A surface made of exposed hydrophobic side chains and bare backbone poses a problem of fit: a binder has to cover the nonpolar patches without stranding polar groups away from water. The sulfur carrier protein ThiS from Thiomicrorhabdus offers such a site, spread over strands, loops and the edge of a helix. Every structure and every effect on binding described here was computed, not measured.

Target sequence: MTIQILINEQEFELAEQSSLADAAQAFGATMPFALLLNNKFIPASEHQTTAIDNHDRIEIISAIQGG

The starting design was an 85-residue minibinder: PGPWDLTDDEYREFKSVLLEILEPAKKLGPLMAVFRNVMKMIQKVEDAPISAVTKQKVRNVRSDIQKAYPKDARELAAAEAAAHQ

Its first helix ran past the target's Pro43, Phe41, Pro32 and Ala63, while its second lay against the target's Leu36, Glu59 and Ile61. Each trial introduced mutations into the best binder so far, called the template, and was compared with it.

The first trial combined Val17Ile and Lys44Ile, and predicted binding stayed about the same. In the first helix, Ile17 kept the valine's contacts and also reached the target's Pro32. In the second, Ile44 gave up a salt bridge to the target's Glu59, staying against Leu36 and meeting Asn39. Gain and loss may have cancelled, or neither may have mattered much. The template was unchanged.

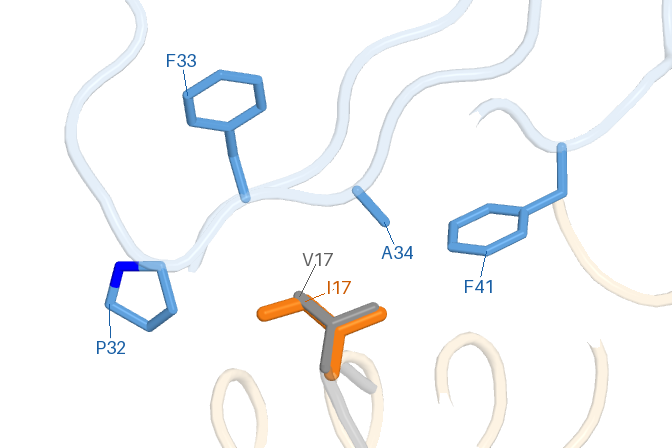
Val17Ile beside the target's Pro32, Phe33, Ala34 and Phe41, with the old side chain gray, the new one orange and target residues blue. Each close-up shows one of several predicted models, with close polar atoms joined by dashes; the discussion ignores those that don't recur across predictions.

Pro3Asp with Ile21Lys ranked far worse. Ile21, in the first helix, had nestled among the target's Pro32, Phe33, Ala34, Ile61, Ser62 and Ala63. Lysine kept Phe33 and Ile61 and hydrogen bonded to the backbone of Thr30 and Pro32, but a flexible, charged chain was probably a poor filling for this largely nonpolar spot. In the binder's opening loop, Asp3 also lost the proline's backbone hydrogen bond to the target's Lys40.

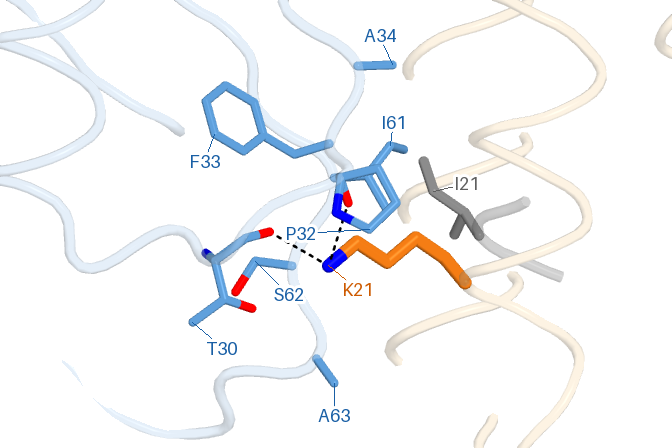
Ile21Lys among the target's Thr30, Pro32, Phe33, Ala34, Ile61, Ser62 and Ala63.

When Ile21Lys was paired with Leu28Arg, predicted binding was weaker. Lys21 behaved as before, and Arg28, later in the same helix, lost the leucine's contact with the target's Ile64. Two setbacks sharing Lys21 cast suspicion on it, although it was never tested alone.

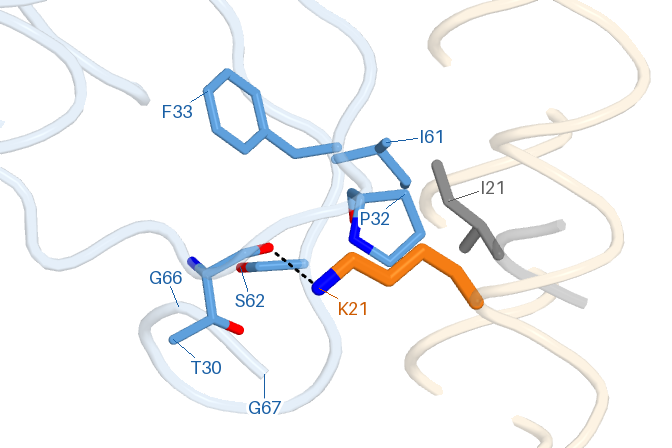
Ile21Lys with the target's Thr30, Pro32, Phe33, Ile61 and Ser62.

Glu10Ala and Pro24Ala together were computed to be favorable, and both entered the template. Glu10 had sat near the target's Glu46, so alanine removed a likely repulsion while still touching Pro43. Ala24 only grazed the target's Ala63, but the binder's Ala25, Leu28 and Val34 now met that residue. Removing a proline from the first helix may have let this region settle closer. Either mutation could have supplied the gain.

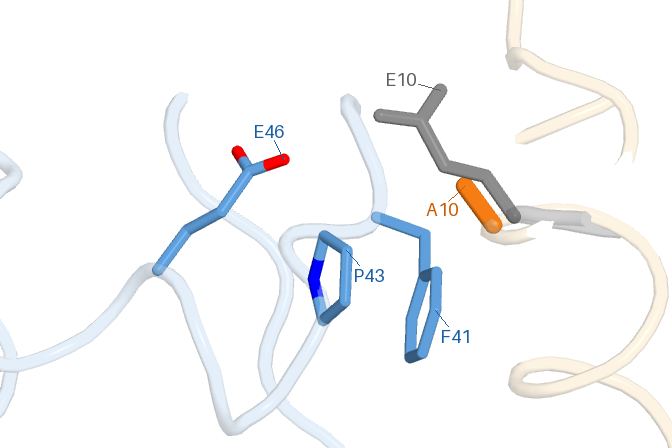
Glu10Ala near the target's Phe41, Pro43 and Glu46.

Computed binding went down with Glu13Gln and Phe14Tyr, neighbors in the first helix. Glu13 had lain against the target's Phe41 and Pro43 and hydrogen bonded to the backbone of Ala44, as a carboxylate readily does with an exposed NH. Glutamine retained only Pro43. Tyr14 still met the target's Phe41, but brought a hydroxyl to a nonpolar contact. Either change might have been costly.

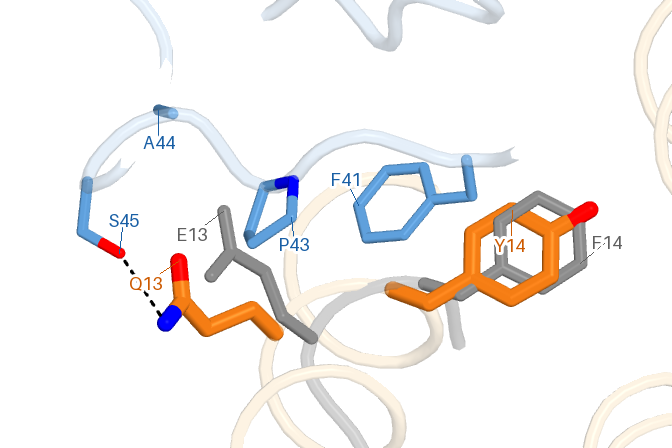
Glu13Gln and Phe14Tyr beside the target's Phe41, Pro43, Ala44 and Ser45.

The combination of Glu13Leu, Leu18His, Ala24Gly and Val38Leu ranked far worse. The binder could not be placed reliably on the target, so there were no new contacts to interpret. Leucine cannot make the side-chain hydrogen bond of Glu13, and glycine tends to loosen a helix, but these remained only possible causes.

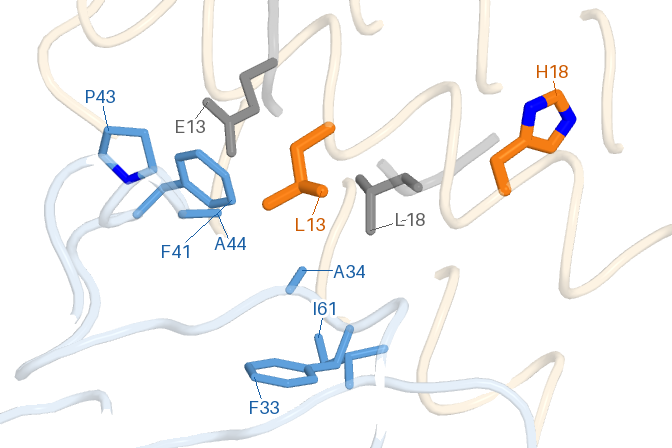
Glu13Leu and Leu18His with the target's Phe33, Ala34, Phe41, Pro43, Ala44 and Ile61.

Pro1Ser, at the binder's very tip, made predicted binding stronger and was carried forward. Neither residue held a steady contact with the target, so the contacts did not explain the gain.

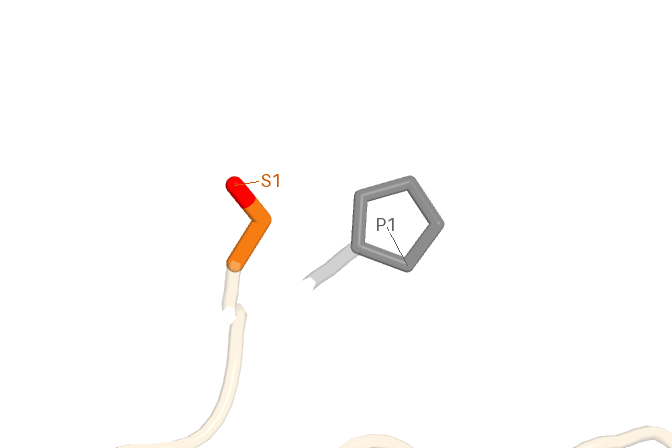
Pro1Ser, with no target residue close enough to be drawn.

Lys26Glu left computed binding essentially level and was not kept. This position in the first helix had no lasting contact with the target before or after, which probably explains why reversing its charge mattered so little.

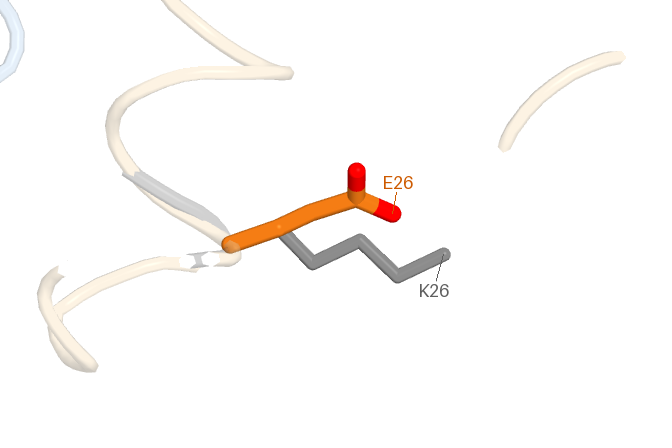
Lys26Glu, with no target residue near enough to show.

Leu6Thr, Phe14Met, Glu20Met and Met41Leu were computed to be unfavorable as a group. In the opening loop, Thr6 let go of the target's Phe41, and the binder's Pro3 lost its hydrogen bond. The new methionines kept their predecessors' partners, the target's Phe41 and Pro32. In the second helix, Leu41 touched the target's Leu36 and Ile61 but no longer reached Ala34. Thinner nonpolar coverage was a plausible cause, though no single mutation could be blamed.

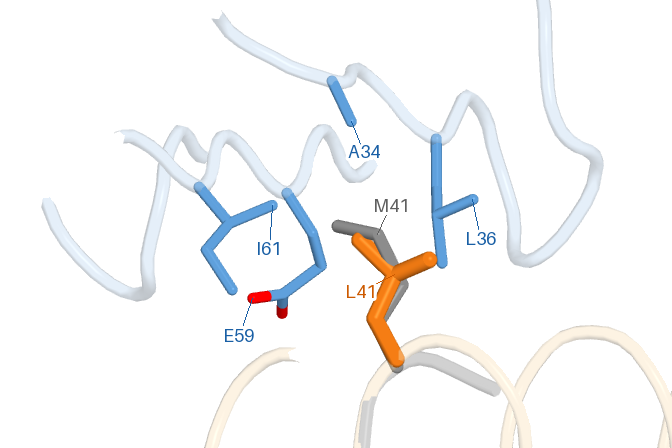
Met41Leu against the target's Ala34, Leu36, Glu59 and Ile61.

On its own, Phe14Gln ranked worse. Glutamine still touched the target's Phe41, but replaced an aromatic ring with a polar amide. Together with the earlier tyrosine and methionine designs, this suggested that the contact suits a flat, wholly nonpolar side chain. Touching the same partner does not guarantee the same quality of fit.

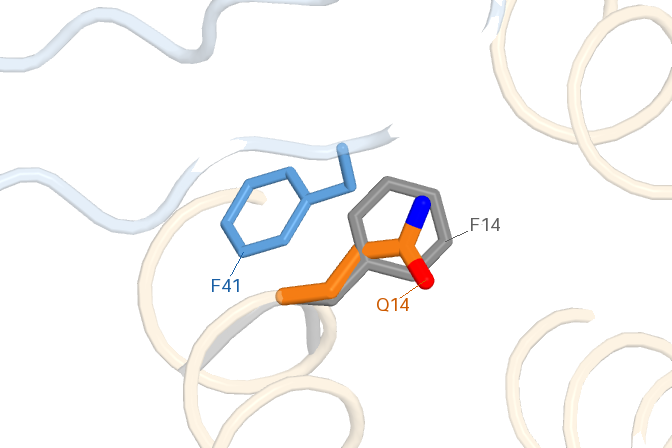
Phe14Gln next to the target's Phe41.

Predicted binding was also weaker with Val34Leu. From the second helix, valine had touched the target's Ala63 and Gln65. Leucine left both for Ile61, which the binder's Val38 now met as well. The longer side chain apparently did not fit where valine had, and the new contacts did not compensate.

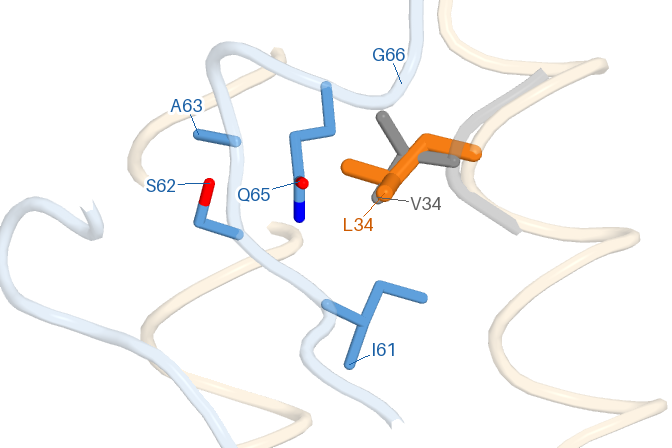
Val34Leu near the target's Ile61, Ser62, Ala63, Gln65 and Gly66.

With Tyr11Leu, Glu20Leu, Ala24Lys and Pro49Gln, computed binding went up, and all four joined the template. Leu20 offered the target's Pro32 a nonpolar partner in place of an acid. Lys24 lay along the target's Ala63 and hydrogen bonded to the backbone of Met31, a good use of a hydrocarbon stem with a polar tip. Positions 11 and 49 made no steady target contact. The gain could not be assigned to one mutation, and it came even though the binder's Pro3 lost its hydrogen bond and Leu28 left the target's Ala63.

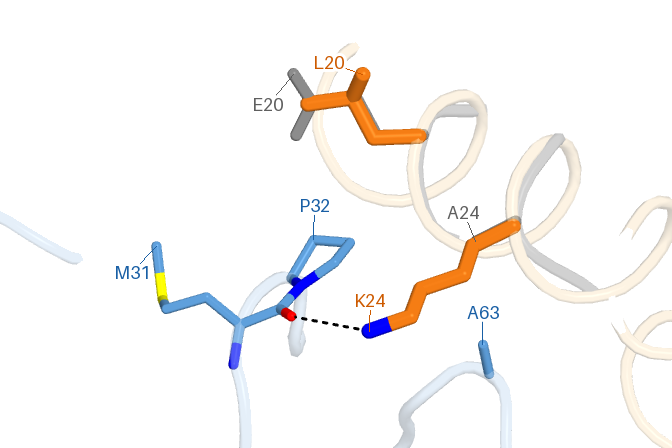
Ala24Lys and Glu20Leu beside the target's Met31, Pro32 and Ala63.

Glu13Phe with Ala25Leu made predicted binding much weaker. No dependable arrangement of the complex emerged, leaving the cause uncertain. Phenylalanine could not supply the hydrogen bond to the target's Ala44, and leucine may have been too bulky where Ala25 had met the target's Ala63.

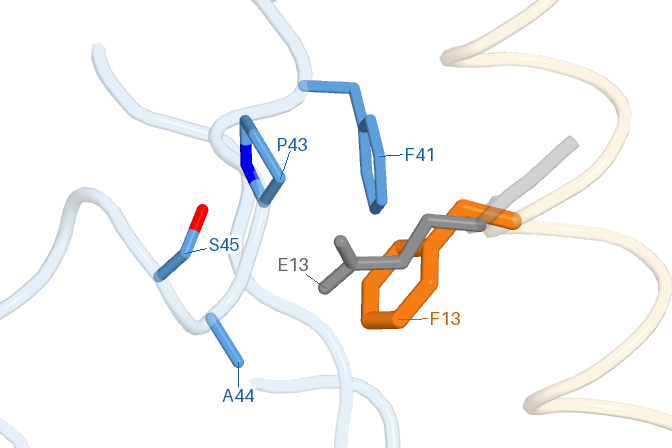
Glu13Phe with the target's Phe41, Pro43, Ala44 and Ser45.

Leu6Phe, Leu20Phe, Lys24Leu and Lys44Gln were computed to be strongly unfavorable. The new rings kept the leucines' partners, the target's Phe41 and Pro32. Leu24 touched the target's Pro32 and Ala63 but lost the hydrogen bond to Met31, Gln44 lost the salt bridge to the target's Glu59, and the binder's Val17 left the target's Ala34. Because Lys44 had been replaced earlier without net harm, the salt bridge alone seemed an unlikely explanation. Added bulk and lost polar contacts may have acted together.

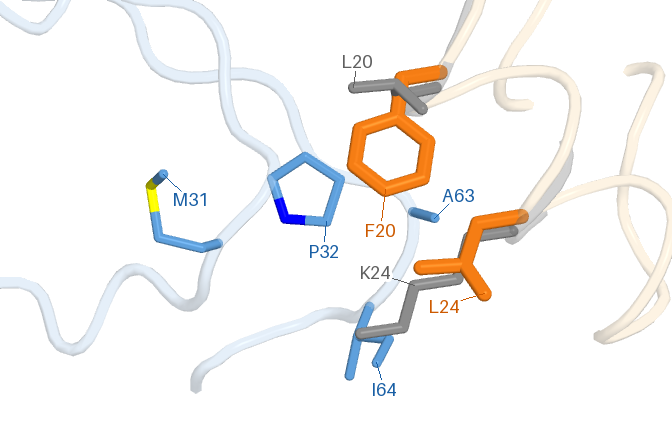
Lys24Leu and Leu20Phe near the target's Met31, Pro32, Ala63 and Ile64.

Ala10Val, Glu13Lys, Leu20Gln and Lys24Ile ranked about even with the template, which stayed in place. Val10 made fuller contact with the target's Phe41 and Pro43, Gln20 remained on Pro32, and Ile24 touched Pro32 and Ala63. Lys13 kept only the target's Pro43, and the hydrogen bonds from binder positions 13 and 24 both disappeared. Neither bond was therefore indispensable, perhaps because new nonpolar contacts made up for them.

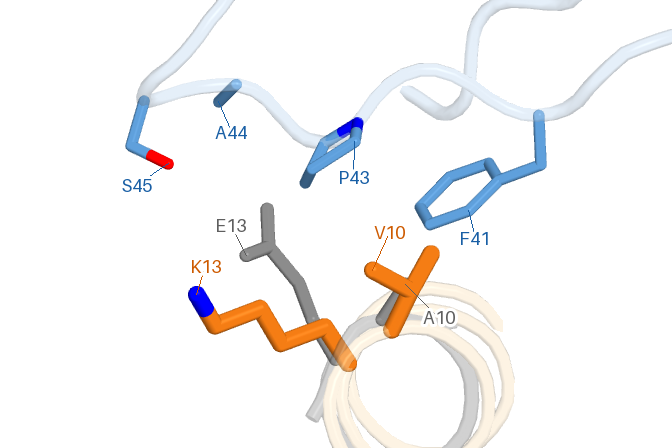
Glu13Lys and Ala10Val beside the target's Phe41, Pro43, Ala44 and Ser45.

Predicted binding hardly moved with Gly2Leu and Leu20Arg, and neither was adopted. Position 2 stayed out of steady contact, while Arg20 met the target's Pro32 as leucine had. This site seemed to accept the stem of a polar side chain too, which argued against crediting the earlier gain simply to a nonpolar residue at position 20.

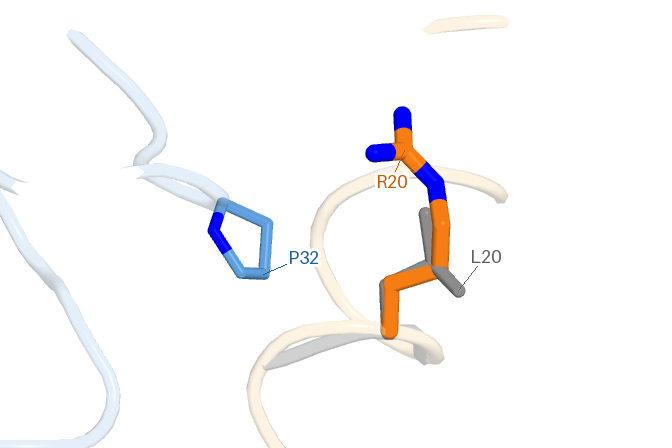
Leu20Arg against the target's Pro32.

Ala10Met was computed to be neutral and was not retained. Alanine had only brushed the target's Phe41 and Pro43, whereas methionine rested on Pro43, and the binder's Leu6 picked up the target's Lys40. Extra nonpolar bulk here appeared to be tolerated without being rewarded.

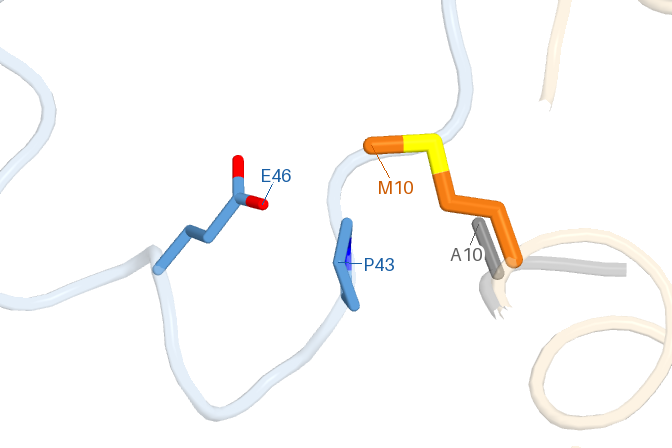
Ala10Met near the target's Pro43 and Glu46.

The best design overall came from the twelfth trial and carried Pro1Ser, Glu10Ala, Tyr11Leu, Glu20Leu, Pro24Lys and Pro49Gln relative to the start. It ranked far better than the starting design, and its interface was predicted with confidence.

Final sequence: SGPWDLTDDALREFKSVLLLILEKAKKLGPLMAVFRNVMKMIQKVEDAQISAVTKQKVRNVRSDIQKAYPKDARELAAAEAAAHQ

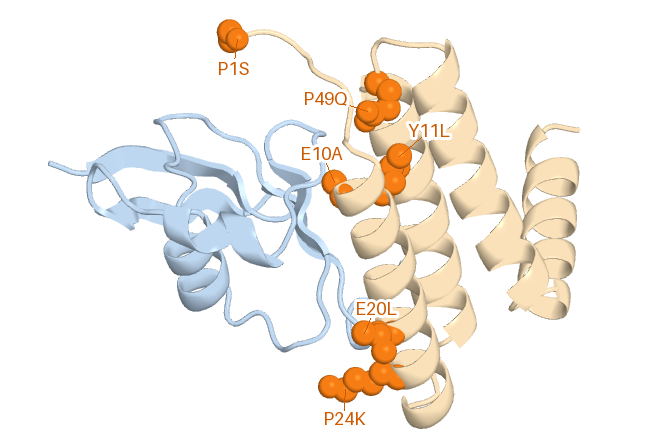
The whole final complex, with the target pale blue, the binder pale orange and side chains that differ from the start as orange spheres.

For this target, the predictions favor a closely fitted nonpolar core. The binder's Phe14, supported by Leu6, covers the target's Phe41. Binder Val17 and Ile21 cover the patch around the target's Phe33 and Ala34, and binder Met41 and Val45 meet the target's Leu36, with Met41 also reaching Ile61. Near the target's Ala63, compact side chains are favored at binder positions 25 and 34. The clearest single-mutation evidence supports phenylalanine over glutamine at position 14 and valine over leucine at position 34.

Around the rim, the predictions allow more freedom. Binder position 10 accepts several uncharged side chains near the target's Glu46, and position 20 accepts polar or nonpolar ones over the target's Pro32. The binder's Glu13 and Lys24 bond to the target's backbone and its Lys44 pairs with the target's Glu59, all reasonable to keep, although each was replaced in a design that held its rank. The predictions argue against charge at binder position 21, a polar side chain at 14 and extra bulk at 34. On evidence from combined mutations only, they also discourage an acid at 10, proline at 24 and large hydrophobic residues at 13.